Researcher: The target is an SCP domain-containing protein from Actinomycetes, possibly a single domain of it: MLSLVNTERAGAGCPAVRTEGRLTTAAQRHSQDQADHRNMSHTGSDGSTVGDRLDRAGYSWSTYGENVAVNRPSAEAVMAAWMNSPGHRANVLNCAFTELGVGMVTRGDQTYWTQKFAAPR

The starting design is an 87-residue minibinder: MSKLLKLVKEIAEKFAKENGEKIEVKFKKIGDDYLITIVFENGDKIEFKLSDLSPDPSLPDDEKFLEEEAPLFIRNKFSEYFYKRKQ

A model of the two together, with the target as the first chain:
Amino acid sequence: MLSLVNTERAGAGCPAVRTEGRLTTAAQRHSQDQADHRNMSHTGSDGSTVGDRLDRAGYSWSTYGENVAVNRPSAEAVMAAWMNSPGHRANVLNCAFTELGVGMVTRGDQTYWTQKFAAPR
Amino acid sequence: MSKLLKLVKEIAEKFAKENGEKIEVKFKKIGDDYLITIVFENGDKIEFKLSDLSPDPSLPDDEKFLEEEAPLFIRNKFSEYFYKRKQ
């Protein structure tokens, strides 16, 4: 996922992002929450927002973005889908982001993806 | 104005206030779509189409998801603008 993201960002003239442990933890937890409830959403099952879940992970953000998806079997497939969606593509290509966390949970025949971008405070 | 356009305006005004900015939000209908322009006091602009919020161009298959996307999309536009302004 990281190399796919940084390939797209390089093509847009943006700095590369780096993986960040707290973003990865938050992304993995959100993918698990989506899988547990069979529900693709930016809102957690407890009503939490994207920002709330970053706060819980201990990440001090200045800004953030999030892409979610379901039923894409590979990183290549989900990146292609996101890059064909203007709003999702805008998160990938936002030069202000410096850090990335990715989560993926497969439950049965469904795969729940979460891609979190952020810049620290 | 439609529910989504009102939401976009309210979100933009909220982010502007949080960043100490004064803005004006303008809408222009273009066919079945809208051009949204956020105008800053210094004359700078952020522009995007309402359809840019949708993961699927054939609205309105997912209104609930679209309402969740709007704050993230507008945040993205403001953060991108401030990043470029700093450069």

Where do they meet?

Modeller: The structures and binding outcomes here are all computed predictions, not measurements. The binder's second helix lies across the site. Its F65, E68, E69 and L72 gather around target H42, while R75 meets target Y64 on a strand. Binder F73 and N76 face a target helix bearing G87, A90 and N91, and binder S79 and Y83 reach the target loop from N94 to A96. A binder loop adds contacts through D52 and P55.

Researcher: Take F15->L in the binder's first helix with K45->E in its third strand. Neither original residue steadily touches the target. Does the pair weaken or strengthen binding?

Modeller: It weakens predicted binding, so the starting design remains the current lead. The new residues make no steady target contact either, leaving the loss unexplained.

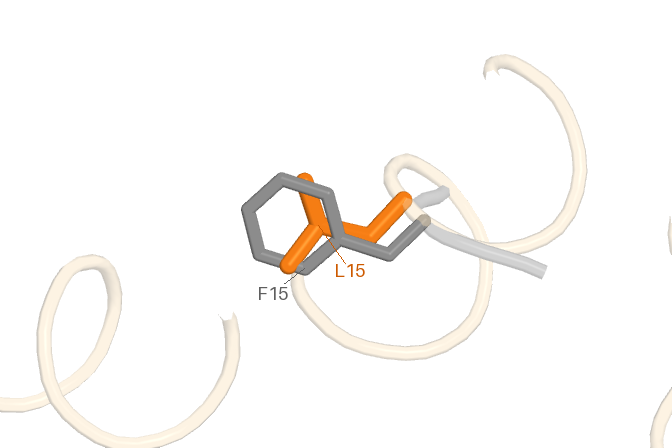
Binder F15->L, with no target residue near enough to draw; close-ups show old side chains in gray, new ones in orange and target residues in blue. Only one of the repeated predictions is pictured each time, with dashes for its possible hydrogen bonds; the discussion ignores those that don't recur across predictions.

Researcher: In the second helix, F73 rests on target G87, while S79 touches target T63 and hydrogen-bonds to N94. Does binding survive F73->E and S79->L intact?

Modeller: No, it is predicted to weaken greatly, and the binder cannot be placed reliably. Putting a charge where a ring sat and removing a bonding hydroxyl could each be costly.

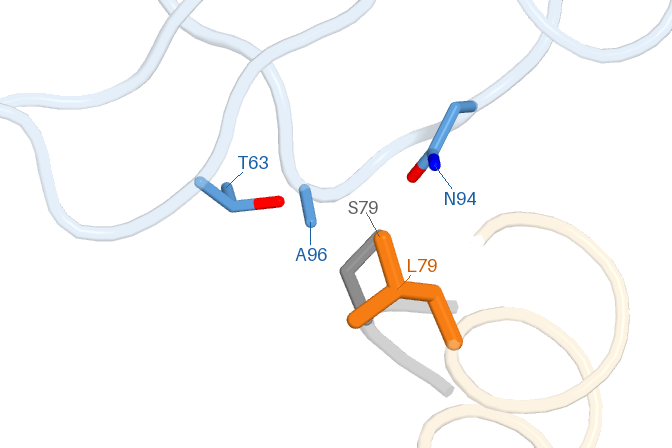
Binder S79->L with target T63, N94 and A96.

Researcher: Binder K14, in the first helix, has no steady target contact, while L72 nestles against target H42, V50 and Y64. Is binding preserved in the K14->R, L72->I variant?

Modeller: No, predicted binding is reduced. I72 keeps target H42 and V50 but loses Y64, as does the hydrogen bond from binder R75. Branching nearer the backbone may fit less well, though the replacements are not separated.

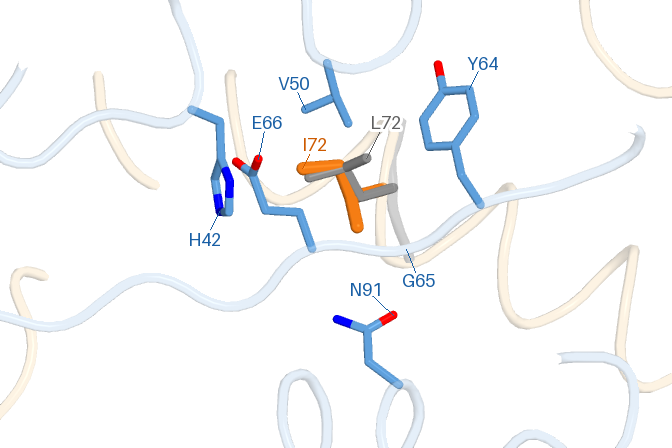
Binder L72->I among target residues including H42, V50 and Y64.

Researcher: Binder E68 lies against target H42 and hydrogen-bonds to its backbone, S41 and T43. Farther along the helix, E80 grazes target L93 and N94. How do E68->N and E80->N affect recognition?

Modeller: Modelled recognition suffers. N80 meets target N94 and bonds to the C95 backbone, but N68 keeps only target T43, and binder F65 and E69 lose contacts too. Asparagine may be too short at 68.

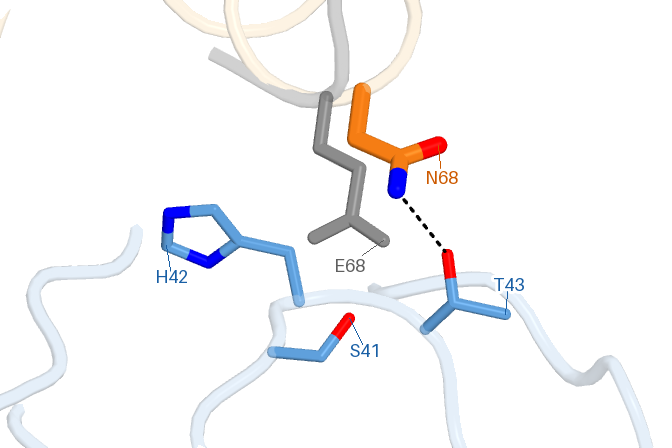
Binder E68->N with target S41, H42 and T43.

Researcher: Beside E68 and its grip on that target loop, binder E69 hydrogen-bonds to target H42 and H88. Do E68->K and E69->D weaken or strengthen binding?

Modeller: They sharply weaken predicted binding, and no dependable arrangement emerges. Reversing one charge and shortening the neighbouring acid probably disrupts the hydrogen bonding around target H42.

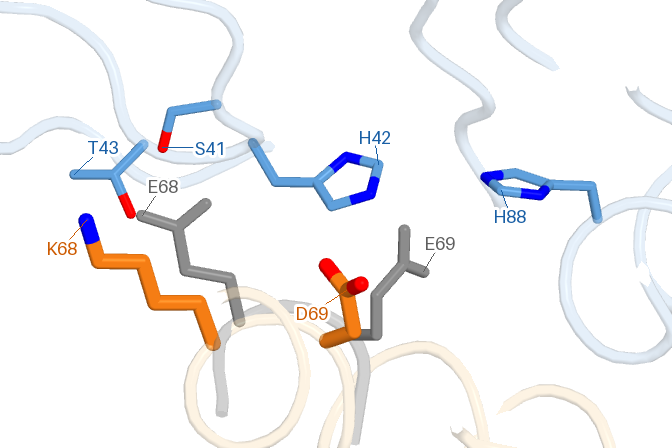
Binder E68->K and E69->D with target S41, H42, T43 and H88.

Researcher: Binder L72 and R75 both lean on target Y64, and R75 also hydrogen-bonds to it. Does binding survive L72->F and R75->Y intact?

Modeller: No, computed binding falls steeply, and the binder's placement is too uncertain to read contacts. Two rigid rings a helical turn apart may crowd the target strand.

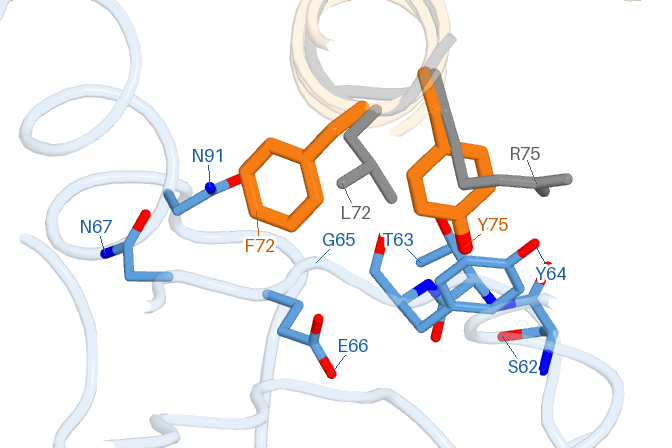
Binder L72->F and R75->Y, laid onto the earlier design's pose, with target S62 through N67 and N91.

Researcher: Late in the second helix, E80 skims target L93 and N94, and Y83 covers target C95 and A96. Is binding preserved with E80->N and Y83->W?

Modeller: Preserved and improved in the prediction, making this the current lead. N80 rests on target N94 and bonds to the C95 backbone, while W83 keeps tyrosine's partners and adds target P15. Binder D56 gains a salt bridge to target R72, though binder E69 loses its bond to target H88. The broader ring and the amide may both help anchor this end.

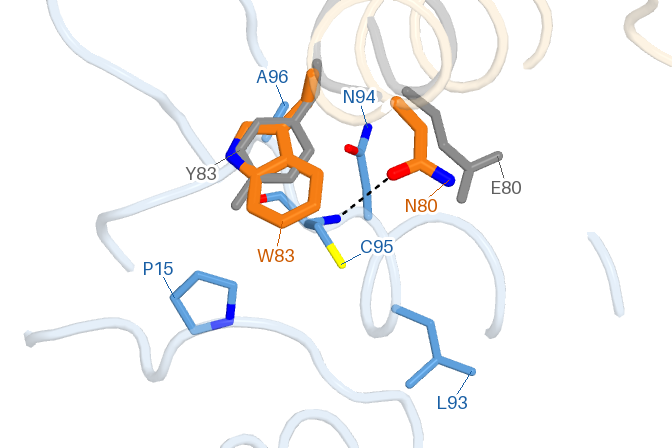
Binder Y83->W and E80->N with target P15 and L93 through A96.

Researcher: Mid-helix, binder N76 touches target A90 and N94 and hydrogen-bonds with both and with N91. Help me understand the effect of N76->A on recognition.

Modeller: Predicted recognition improves, and A76 joins the current lead. Its methyl sits against target A90 and N91. Binder E69 regains its bond to target H88, binder F73 reaches target A90, and binder S79 switches its bond from target N94 to T63. A small, helix-favoring residue probably seats the helix better, outweighing the lost hydrogen bonds.

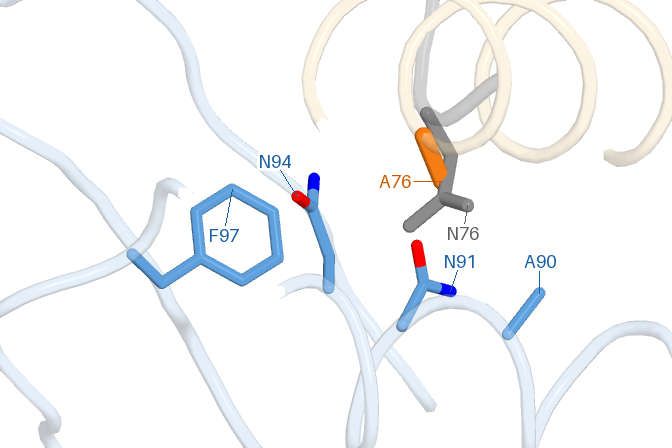
Binder N76->A with target A90, N91, N94 and F97.

Researcher: Binder E68 bonds to the target's S41 to T43 stretch, and binder R75 to target Y64. Do E68->D and R75->K weaken or strengthen binding?

Modeller: They greatly weaken modelled binding. D68 holds only target T43, K75 merely brushes the target, and binder F65 loses target H42 and V68. Both charges are conserved, so reach and hydrogen-bond geometry seem to matter.

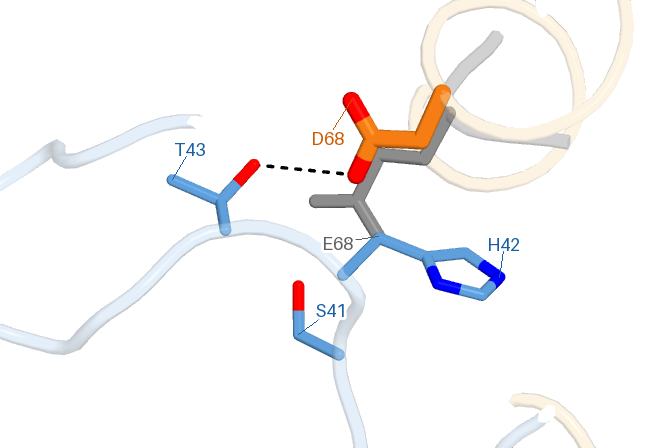
Binder E68->D with target S41, H42 and T43.

Researcher: In the same helix, P71 has no steady target partner and K77 just grazes target A90. Does binding survive P71->E and K77->Y intact?

Modeller: Yes, and it is predicted to improve, so both enter the current lead. Y77 lies on target A90, while E71 has no steady contact. Binder L59 gains target M40 and binder F73 gains target H88, although binder E68 loses its bonds to target S41 and the H42 backbone. Removing proline may steady the helix and tyrosine may add useful packing, but their shares are unknown.

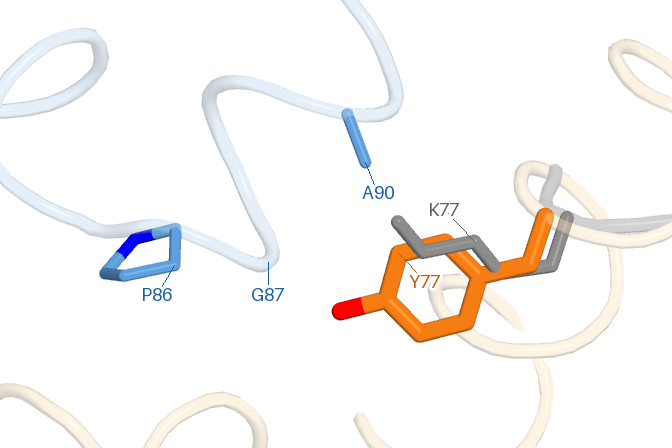
Binder K77->Y with target P86, G87 and A90.

Researcher: Binder F73 now covers target G87 and H88, and W83 covers target P15, C95 and A96. Is binding preserved with F73->Y and W83->R?

Modeller: No, predicted binding is much reduced. Y73 adds a hydrogen bond to target H88, but R83 loses target P15, and binder A76 loses its packing against target A90 and N91. The hydroxyl may disturb the helix's seating, and arginine may be a poor substitute for the broad ring.

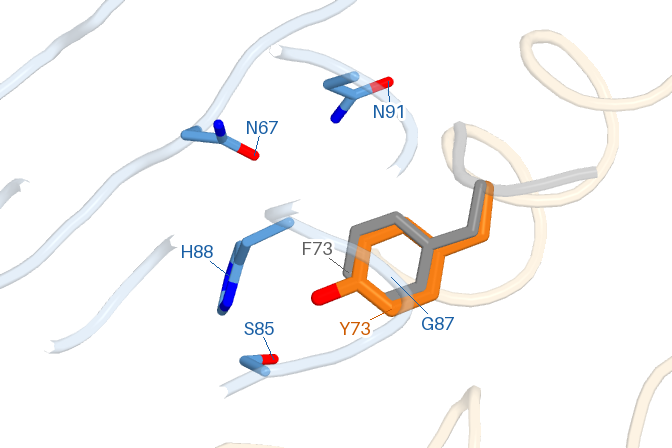
Binder F73->Y with target N67, S85, G87, H88 and N91.

Researcher: Binder E69 hydrogen-bonds to target H42 and H88. What does E69->L alone do to recognition?

Modeller: Computed recognition suffers. Leucine scarcely reaches either histidine and its side chain cannot hydrogen-bond. Binder E68 recovers its earlier bonds without making up the loss, suggesting that the histidines need a polar partner at 69.

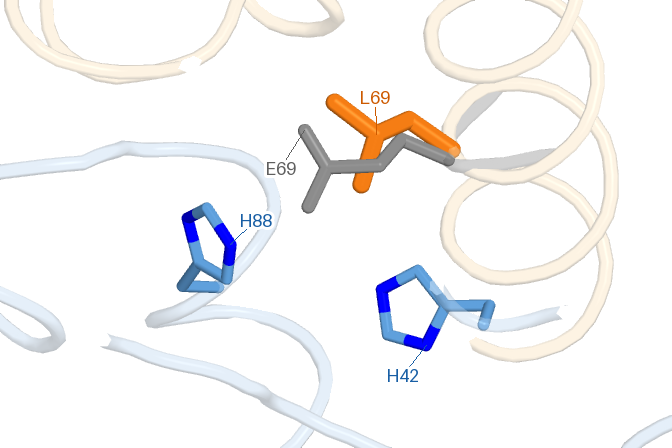
Binder E69->L with target H42 and H88.

Researcher: Binder E68 touches target H42 and bonds to T43, while L72 contacts target H42, V50 and Y64. Do E68->R and L72->M weaken or strengthen binding?

Modeller: They weaken it severely in the prediction. R68 still touches target H42 but loses the T43 bond. M72 trades target H42 for G65 and E66, and binder F65 also loses that histidine. Together they probably loosen the cluster around it.

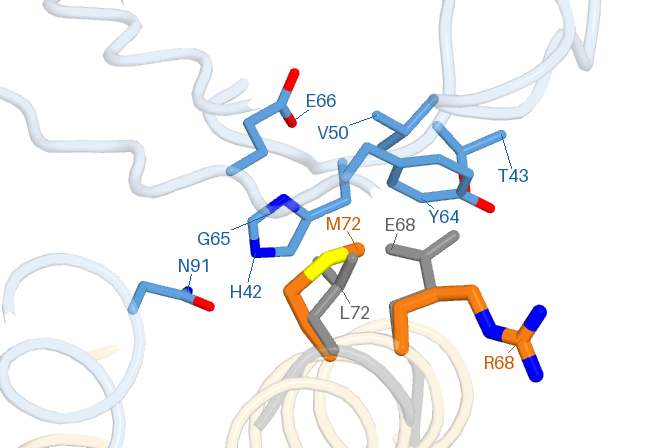
Binder L72->M and E68->R among target residues including H42, T43, V50 and Y64.

Researcher: L53, in a binder loop, makes no steady target contact. Does binding survive L53->A intact?

Modeller: No, it is expected to weaken. A53 has no steady contact either, and binder P60 even gains target M40, so the contacts do not explain it. Leucine might support the loop's shape.

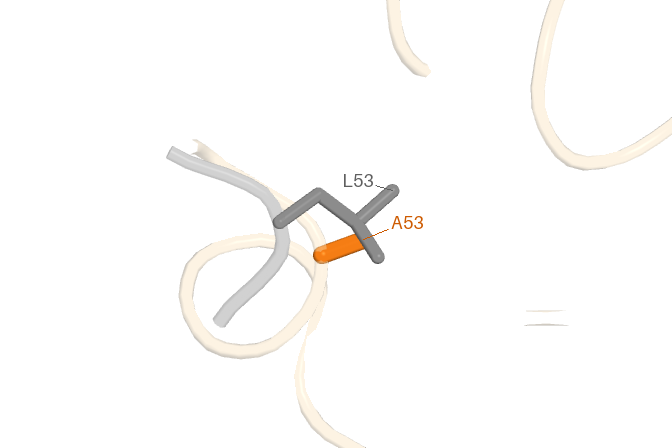
Binder L53->A, with no target residue near enough to draw.

Researcher: On the second helix, F65 spans target M40, S41, H42 and V68, while K84 brushes target C95. Is binding preserved in the F65->M, K84->L variant?

Modeller: No, modelled binding is reduced. M65 keeps only target H42, and L84 has no lasting contact. A flexible chain probably covers this patch less well than a flat ring, though K84->L may contribute.

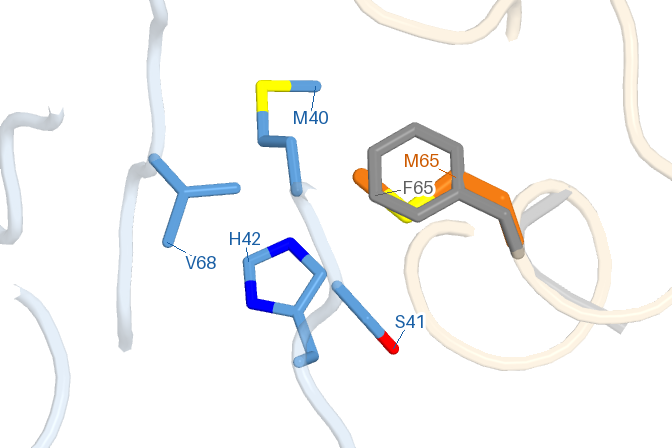
Binder F65->M with target M40, S41, H42 and V68.

Researcher: Returning to binder E69 and its bonds to target H42 and H88, how does E69->D by itself affect recognition?

Modeller: Predicted recognition suffers. D69 touches target H42 but bonds to neither histidine. The binder shifts, its D52 losing a backbone bond to target G87 and its L59 and F65 leaving target M40. Aspartate has the same charge but appears one methylene too short.

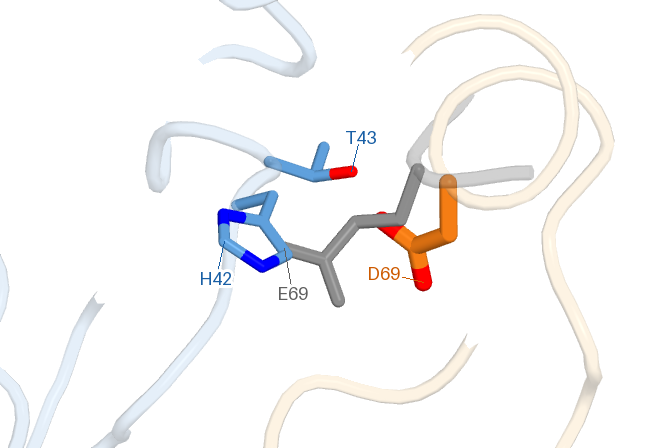
Binder E69->D with target H42 and T43, the old binder laid onto the new pose.

Researcher: Binder loop residue S58 has no steady target partner. Does S58->D weaken or strengthen binding?

Modeller: Neither; predicted binding is about steady, and the current lead stays. D58 forms a salt bridge with target R72, but an ion pair on a loop may barely repay the cost of displacing water.

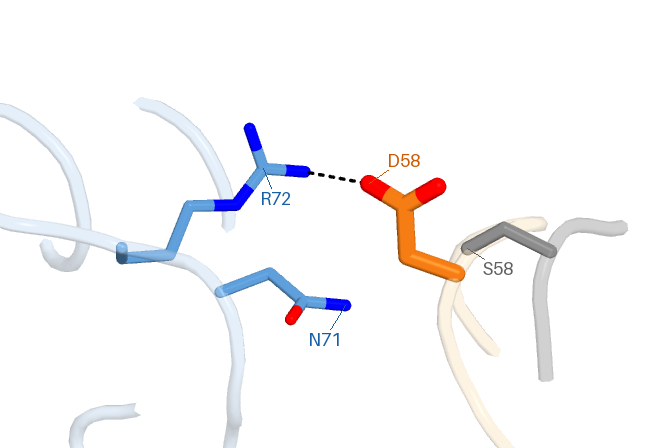
Binder S58->D with target N71 and R72.

Researcher: E47, in the binder's third strand, lacks steady target contact, like S58. Does binding survive E47->I with S58->D intact?

Modeller: Yes, essentially intact in the prediction, though neither replacement is carried forward. Neither new residue steadily touches the target, suggesting that the D58 salt bridge is easily lost.

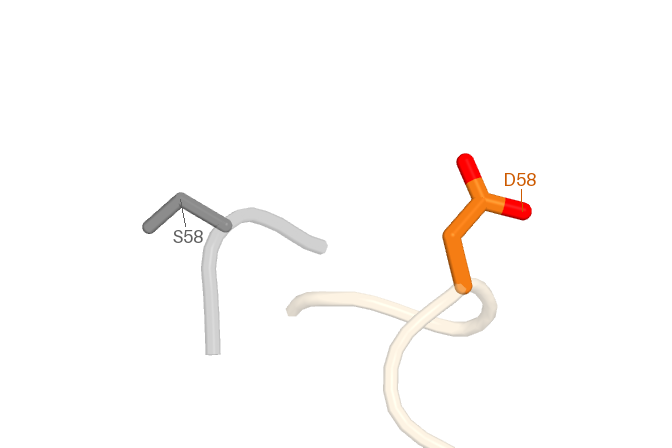
Binder S58->D, the old binder laid onto the new pose, with no target residue near enough to draw.

Researcher: Which design is best overall?

Modeller: The one carrying P71->E, N76->A, K77->Y, E80->N and Y83->W. It is predicted to bind far better than the start, with a confidently modelled interface: MSKLLKLVKEIAEKFAKENGEKIEVKFKKIGDDYLITIVFENGDKIEFKLSDLSPDPSLPDDEKFLEEEAELFIRAYFSNYFWKRKQ

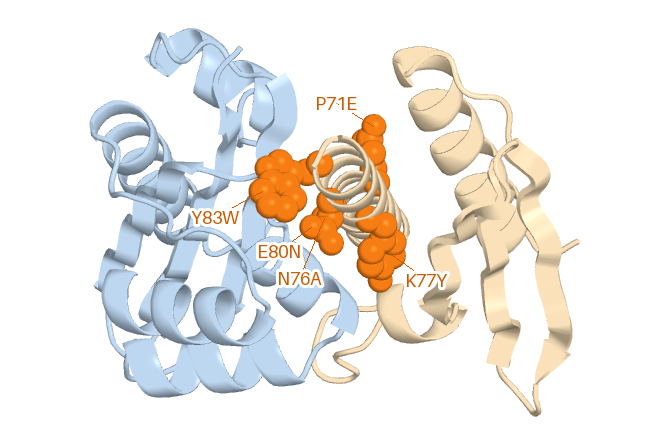
The final complex, with the target pale blue, the binder pale orange and side chains that differ from the start as orange spheres.

Researcher: What does this target want from a binder?

Modeller: The predictions favor a helix that surrounds target H42. That means a ring at binder 65, glutamate at 68 to touch the histidine while bonding to target T43, and glutamate at 69 to bridge target H42 and H88. Leucine at 72 and arginine at 75 hold target Y64.

Against the target helix, they favor phenylalanine at binder 73, a small alanine at 76 and tyrosine at 77, with glutamate instead of proline at 71. Farther along, binder S79 and N80 hydrogen-bond to the target's N94 and C95, and binder W83 extends to target P15. Binder L53 is worth keeping despite its lack of steady contact. Only the preferences at 53, 69 and 76 rest on single replacements; the others come from pairs.

The predictions argue against shortening either glutamate at 68 or 69, making 68 positive or 69 hydrophobic, reshaping 72 and 75, or giving up the interface rings. They favor fit and reach over simply adding a hydrogen bond or salt bridge.